The target is ATP synthase subunit delta from Candidatus Egerieicola, possibly a single domain of it.

Target sequence: MTPTAVNYAEALYELKIPLTAVQTAEEIFSGNPQLQKALENPVVSQGEKDALIPRIFPKESVNLLRVLCSHSCIRLLSQVRQAYEDLIRQKNQVLRATLTCVTPPDGATQARLTEFIRKKHHANEVELDIVQDSSLVGGFILSCGDSIYDWSLSGRIQRMKQTLTRR

Starting minibinder: MSEIQRMILAEGRFLLSKVKAGDLSYVDDLDEFGIMLLLYLNMIGDEVPELRELYERIEAAMEYYEKNYGN

The two are predicted to dock like this:
């Protein structure tokens, strides 16, 4: 992986460009030899390339392709797509979780909780943040990504009520 | 022992009995309950030894399940 391709991937990430747009752009480029030739040819003006790109490629990829052409780096598009996939995969491997509590649990209990989260959510690493909230009426609330585990006293009572009414 | 603690014991014993009887649809519920119970025990200590004993039984059952059925 070239450092140039990694730098473009980092920029795409900061700009929140959809991975699917980059993947589609790479598929179009690599599947069309005439298009490759046109965009790689230094005799074709940048203005001509800039006019062509939005007619063919996904809207969200247009600026990437124009910049790659202007820097004579369009041949790196496959490496840029690969680096972007790798970067997104890397960012998804660390799951952030927040435990809201009145009194923080000890380190051994935090480690066991982290292991539960890792297993349940298929994460490689978990960053557990402890937030103390004295207004919490007993128990714990765990937030992991889009999941919320309401282990508060109120939440426990509600779960038991729902269980009884369903049986 | 408080009314809430009795309810916790009853739910944990129910889930444990289901998993030990081979109803594996309760395994995820039992695992989550075990972590909730551990957090609760960390808060109250061993004031209610029945709850610590239940936790140890749940962990043993989860270990057995993962050894024999987990992938």
């Amino acid at each position: 992986m070239t450092p140039t391709a990694v730098n473009y991937a980092e920029a795409l990430y900061e700009l929140k460009i959809p991975l699917t747009a980059v993947q589609t752009a790479e598929e179009i480029f690599s599947g069309n030899p005439q298009l490759q030739k046109a965009l790689e040819n230094p005799v074709v003006s940048q203005g001509e390339k800039d006019a062509l790109i939005p007619r063919i490629f996904p809207k969200e990829s247009v600026n990437l392709l124009r910049v790659l052409c202007s820097h004579s780096c369009i041949r790196l598009l496959s490496q840029v797509r690969q680096a972007y996939e790798d970067l997104i995969r890397q960012k998804n491997q660390v799951l952030r979780a927040t435990l809201t509590c009145v009194t923080p649990p000890d380190g051994a209990t935090q480690a066991r909780l982290t292991e539960f989260i890792r297993k349940k959510h298929h994460a490689n690493e978990v960053e557990l943040d402890i937030v103390q909230d004295s207004s919490l009426v007993g128990g714990f609330i765990l937030s992991c990504g889009d999941s919320i585990y309401d282990w508060s006293l109120s939440g426990r009572i509600q779960r038991m009520k729902q269980t009884l009414t369903r049986r | 022992m408080s009314e809430i603690q009795r309810m916790i014991l009853a739910e944990g014993r129910f889930l444990l009995s289901k998993v030990k009887a081979g109803d594996l649809s309760y395994v995820d519920d039992l695992d989550e309950f075990g972590i909730m119970l551990l957090l609760y025990l960390n808060m109250i200590g061993d004031e209610v030894p029945e709850l610590r004993e239940l936790y140890e039984r749940i962990e043993a059952a989860m270990e057995y399940y993962e050894k024999n059925y987990g992938n």

All structures and outcomes here were computed rather than measured, with each binding change reflecting how a structure prediction model rated that variant's interface.

## Candidate 1

M36I+E66D ranked about level with the starting design, which remained the template for further substitutions. On binder helix 2, I36 kept methionine's contact with target W151 but exchanged R156 for L153. On helix 3, the shorter D66 still formed a salt bridge with target K119. Both substitutions preserved the side chain's general character, which may explain the tolerance.

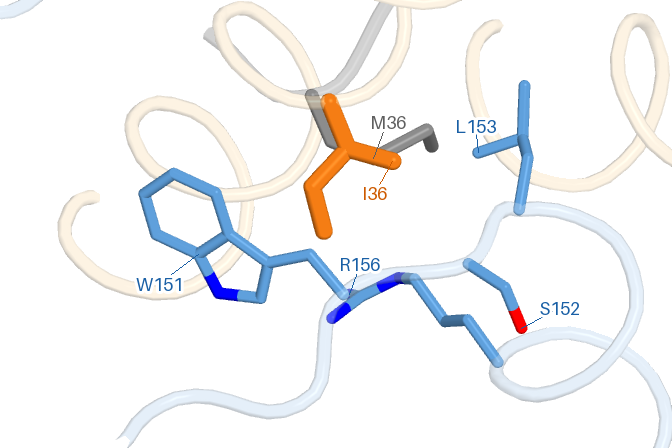
M36I is shown with the old side chain gray, the new one orange, and target W151, L153 and R156 blue. In every panel, a dashed line is a polar contact in that particular model; the text goes by what most predictions agree on, which may be fewer bonds.

## Candidate 2

F14W+L38M left the ranking essentially unchanged. Neither aromatic at position 14, on helix 1, touched the target consistently, while M38 lay against target T109 and R112 as leucine had. The binder shifted and traded contacts elsewhere, and the substitutions were dropped.

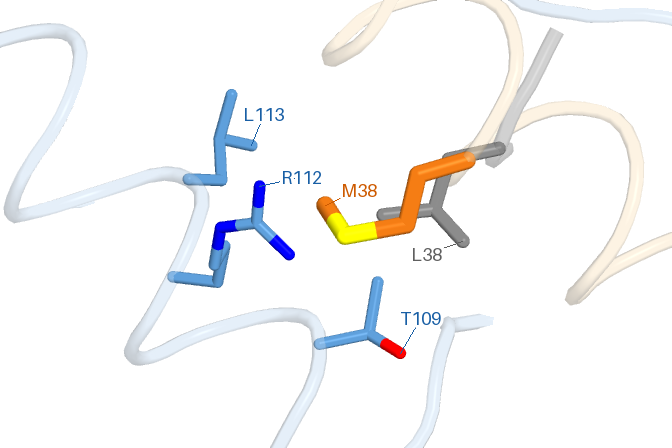
L38M is shown beside target T109, R112 and L113.

## Candidate 3

E11M+E66R ranked worse. Binder E11 had rested against target M160, and E66 had paired with target K119, but this candidate could not be placed reliably. Arginine might repel that lysine, although the two substitutions were not separated.

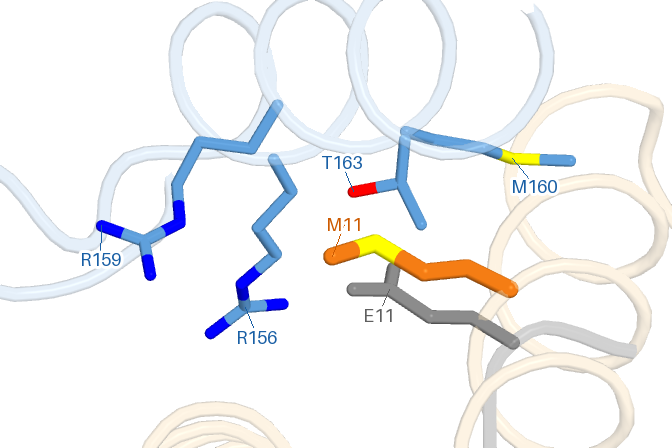
E11M appears with target R156, R159, M160 and T163.

## Candidate 4

I4S made no appreciable difference to the ranking and was not kept. The helix 1 isoleucine had packed against target L153 and I157, whereas serine only grazed L153 and R156. That hydrophobic contact seemed dispensable in this template.

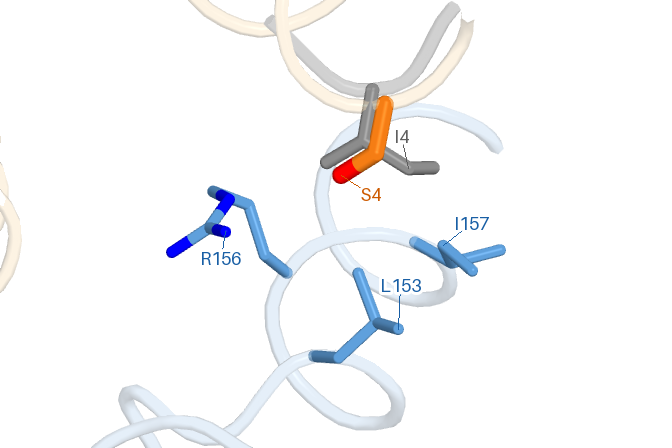
I4S is shown near target L153, R156 and I157.

## Candidate 5

With D31N, the ranking held steady and the template stayed. Removing this helix 2 charge cost salt bridges to target R112 and K119, leaving only a glancing contact with F116. New packing by binder F33 and M36 may have compensated.

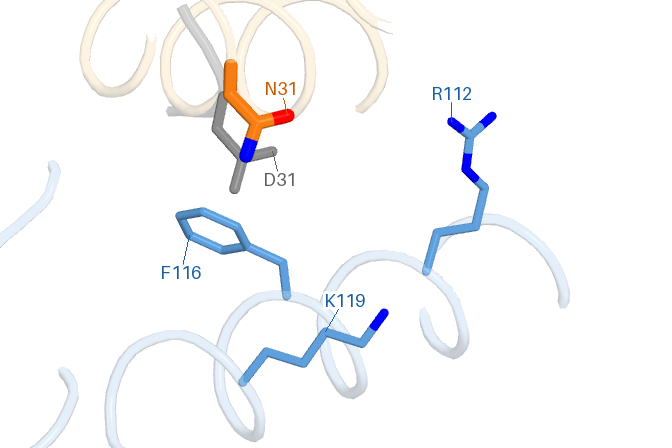
D31N appears beside target R112, F116 and K119.

## Candidate 6

L39Y was expected to hurt binding badly. On helix 2, leucine had nestled among target P105, T109, F140 and W151, and tyrosine left the binder's placement uncertain. Its large, hydroxyl-bearing ring probably fitted this mostly nonpolar pocket poorly.

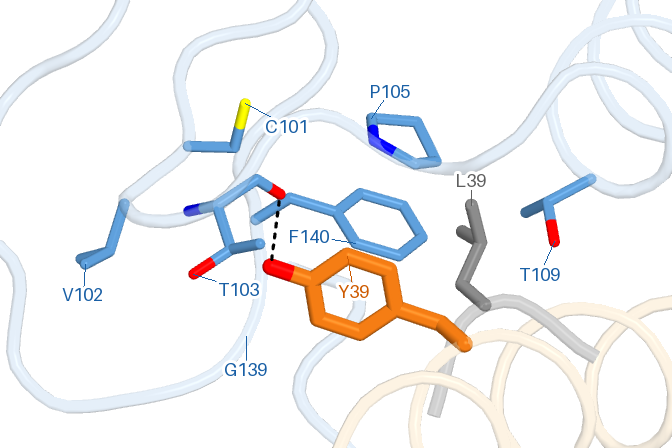
L39Y is shown with target P105, T109 and F140.

## Candidate 7

I8T+I35M ranked better and became the template. Binder I8 had only brushed target R156, and T8 made no consistent contact. On helix 2, M35 retained isoleucine's contacts with target R112, F116 and W151 and added L113. The longer, flexible chain plausibly fitted this patch better, but neither substitution was tested alone.

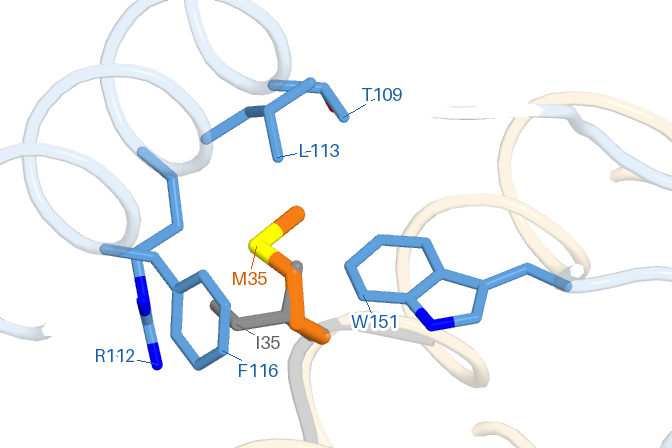
I35M appears among target R112, L113, F116 and W151.

## Candidate 8

L39F ranked far worse than the new template. Leucine had contacted target L99, P105, F140 and W151, while phenylalanine gave no dependable binding arrangement. Since this ring lacks tyrosine's hydroxyl, aromatic bulk looked like the shared problem.

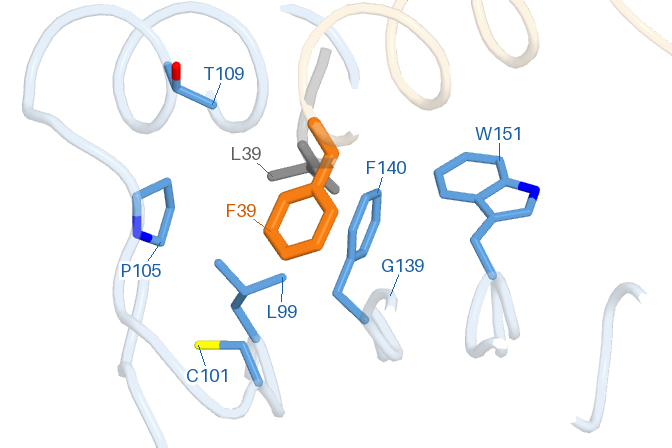
L39F is shown with target L99, P105, F140 and W151.

## Candidate 9

F33I+M35E was expected to hurt severely. Binder F33 had leaned on target R156, and M35 on target R112, L113, F116 and W151. The new complex was too uncertain to interpret. Burying a carboxylate in that largely hydrophobic patch would probably be costly, though losing the F33 ring may also have mattered.

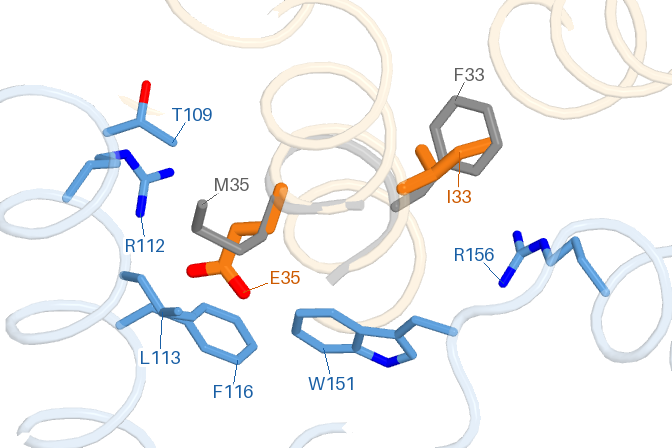
M35E and F33I are overlaid on the earlier design's pose, near target L113, F116, W151 and R156.

## Candidate 10

L39I ranked better and was carried forward. Where leucine had touched target L99, P105, F140 and W151, isoleucine met L113 and F140. The binder also shifted, bringing its T8 against target W151 and switching its E11 salt bridge from target R156 to R159. These side chains are equal in size, so branching nearer the backbone may have favored the new seating.

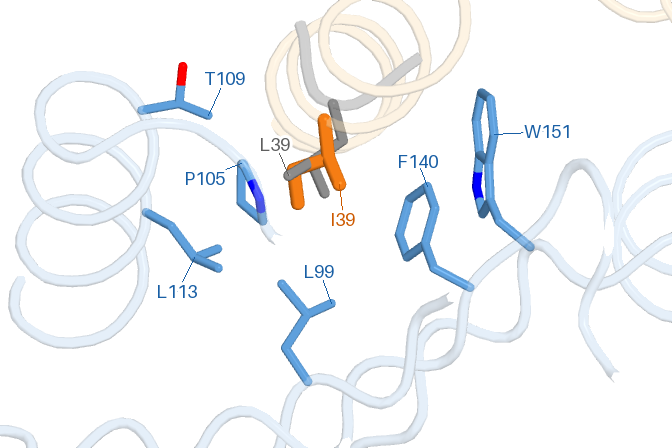
L39I appears among target L99, P105, L113, F140 and W151.

## Candidate 11

For L37Y+N42E, the ranking was far worse. On helix 2, Y37 packed against target W151, which leucine had hardly reached. E42 kept asparagine's contacts with target P105, T109 and the D106 backbone, but lost the hydrogen bond to T109 and brought a negative charge close to D106. Repulsion was a likely contributor, though Y37 could not be ruled out.

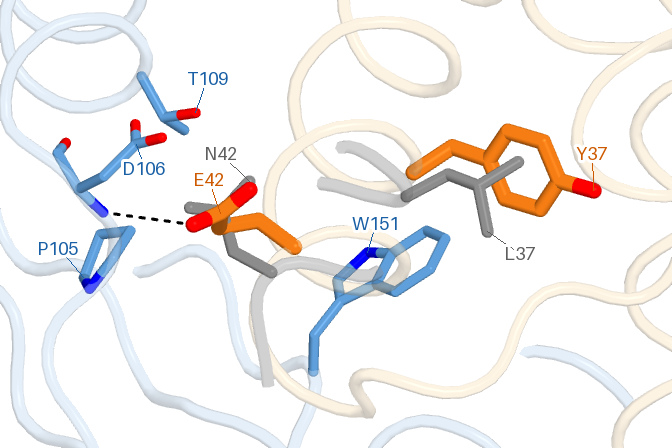
N42E and L37Y are shown with target P105, D106, T109 and W151.

## Candidate 12

D29E+M35I ranked worse. E29 preserved the salt bridge to target R166, and I35 touched target R112, L113 and F116 just as methionine had, so the local contacts offered no explanation. The cost may have arisen on helix 1, where binder E11, F14 and L15 lost contacts with target T163 and L164.

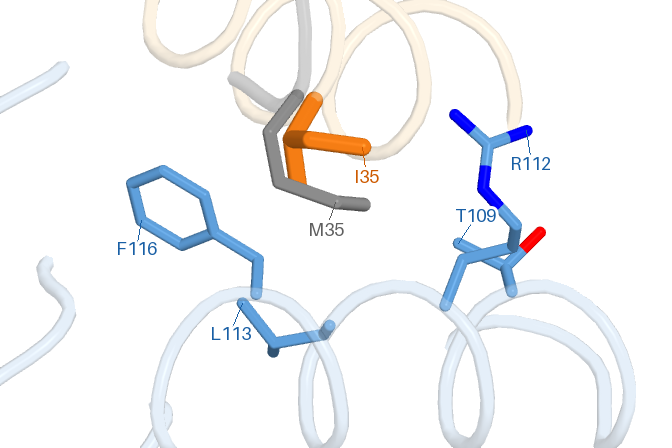
M35I appears beside target R112, L113 and F116.

## Candidate 13

Q5N was expected to help, and it joined the template. Neither amide at this helix 1 position made lasting contact with the target, and binder M43 lost its contact with target G138. The contacts did not explain the gain.

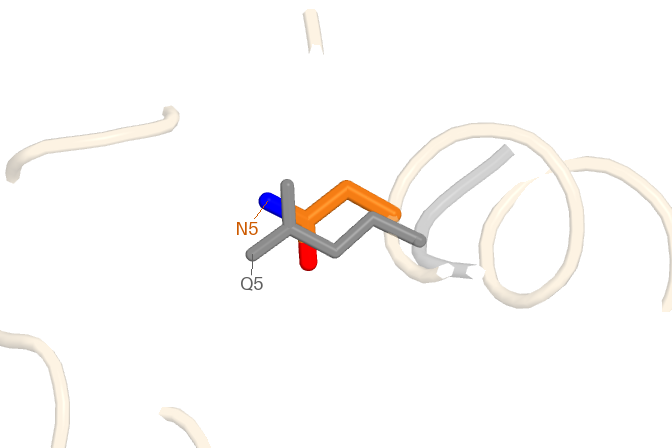
Q5N is shown with no target residue close enough to draw.

## Candidate 14

M35F+Y40W ranked far worse. F35 kept methionine's neighbors, target R112, L113 and F116. On the same helix, Y40 had touched only target W151, while W40 also reached G139, F140 and R156. However, the salt bridge from binder E32 to target R159 disappeared, as did the hydrogen bond from binder Y55 to target R112. The larger rings may have gained packing at the expense of the surrounding fit.

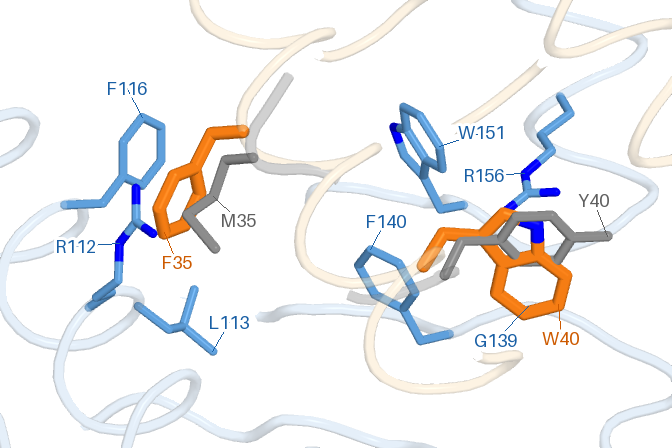
M35F and Y40W appear with target L113, F116, F140, W151 and R156.

## Candidate 15

D29N+F33L was expected to hurt considerably. In the template, D29 paired with target R166 and F33 lay against target W151. With both the charge and the ring removed, the model could not settle on a placement. Either loss could have been responsible.

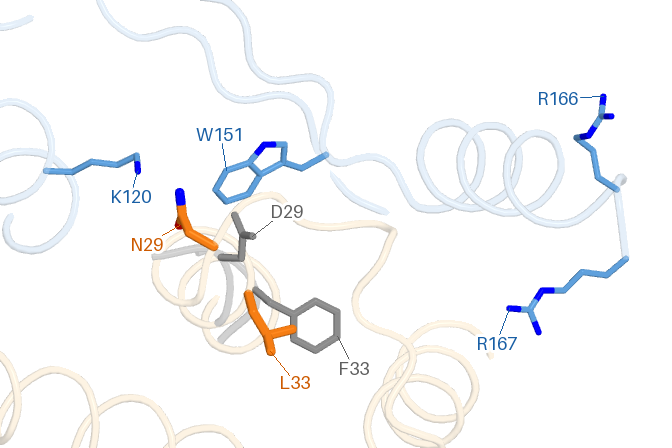
D29N and F33L are shown near target K120, W151 and R166.

## Candidate 16

M7Q+M35L came out far worse in the ranking. On helix 1, the polar Q7 kept methionine's contact with target M160 but lost I157. L35 still met target R112, L113 and F116, yet binder F14 lost its packing on target T163 and L164, and binder D29 its bridge to target R166. Either substitution might have disturbed the seating along that target helix.

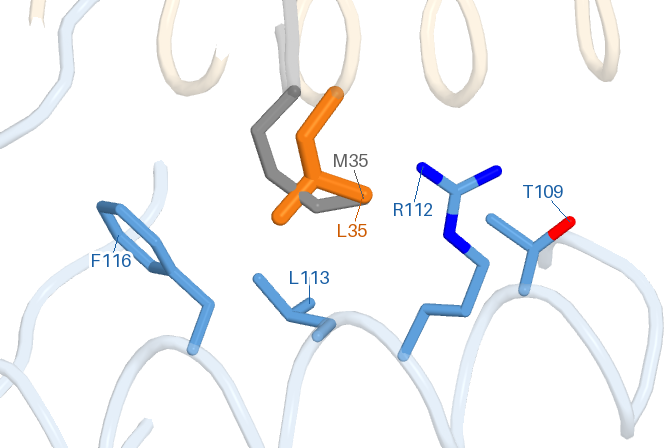
M35L appears beside target R112, L113 and F116.

## Candidate 17

L38Q+I39Y ranked far worse. Binder L38 had covered target T109 and R112, and I39 had fitted against target L113 and F140. No trustworthy arrangement emerged for the candidate. This echoed both earlier aromatics at position 39, although the polar Q38 may have added to the penalty.

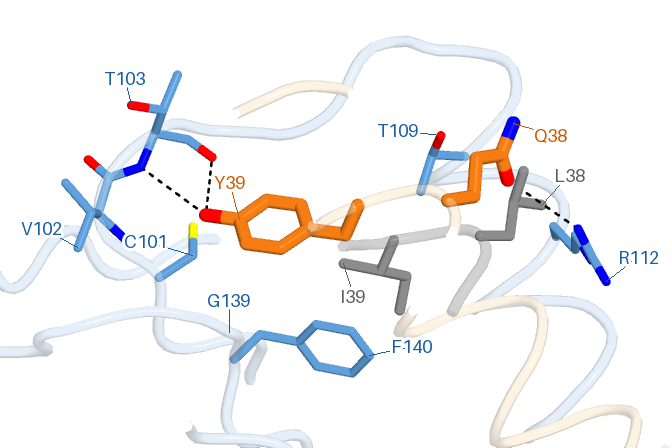
I39Y and L38Q are shown with target T109, R112 and F140.

## The final design

The best design was candidate 13, carrying Q5N+I8T+I35M+L39I. It ranked far better than the start, and its interface was predicted with confidence.

Final sequence: MSEINRMTLAEGRFLLSKVKAGDLSYVDDLDEFGMMLLIYLNMIGDEVPELRELYERIEAAMEYYEKNYGN

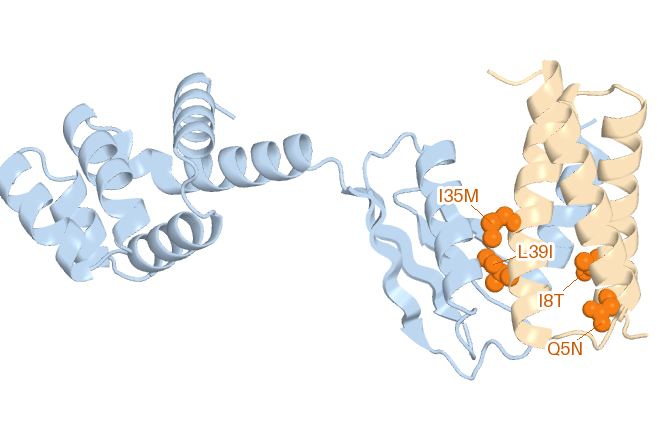
The whole final complex is shown with the target pale blue, the binder pale orange and the side chains that differ from the start as orange spheres.

The predictions favored an interface built on binder helix 2. Its M35 and I39 shared target L113 and reached F116 and F140 respectively, while binder F33, M36, Y40 and M43 covered the aromatic patch formed by target F140, Y149 and W151. Position 39 gave the clearest lesson, preferring a medium-sized aliphatic side chain, with isoleucine ahead of leucine. Flexible methionine looked best at 35, although every comparison there included a second substitution.

Around that core, the favored design placed neutral N42 where it could hydrogen-bond to target D106 and T109, and set acids opposite the target's basic residues. Binder D28 and D31 paired with target K120, D29 with R166, E32 with R159, and E59 with R112. Helix 1 added hydrophobic contacts from M7, F14 and L15 to target I157, M160, T163 and L164.

The predictions argued most clearly against aromatics at binder position 39. Paired substitutions also suggested avoiding acids at 35 and 42, extra bulk at 35 and 40, and loss of the F33 ring. Keeping a residue's own contacts was no guarantee, since several candidates did so, lost contacts elsewhere and ranked worse.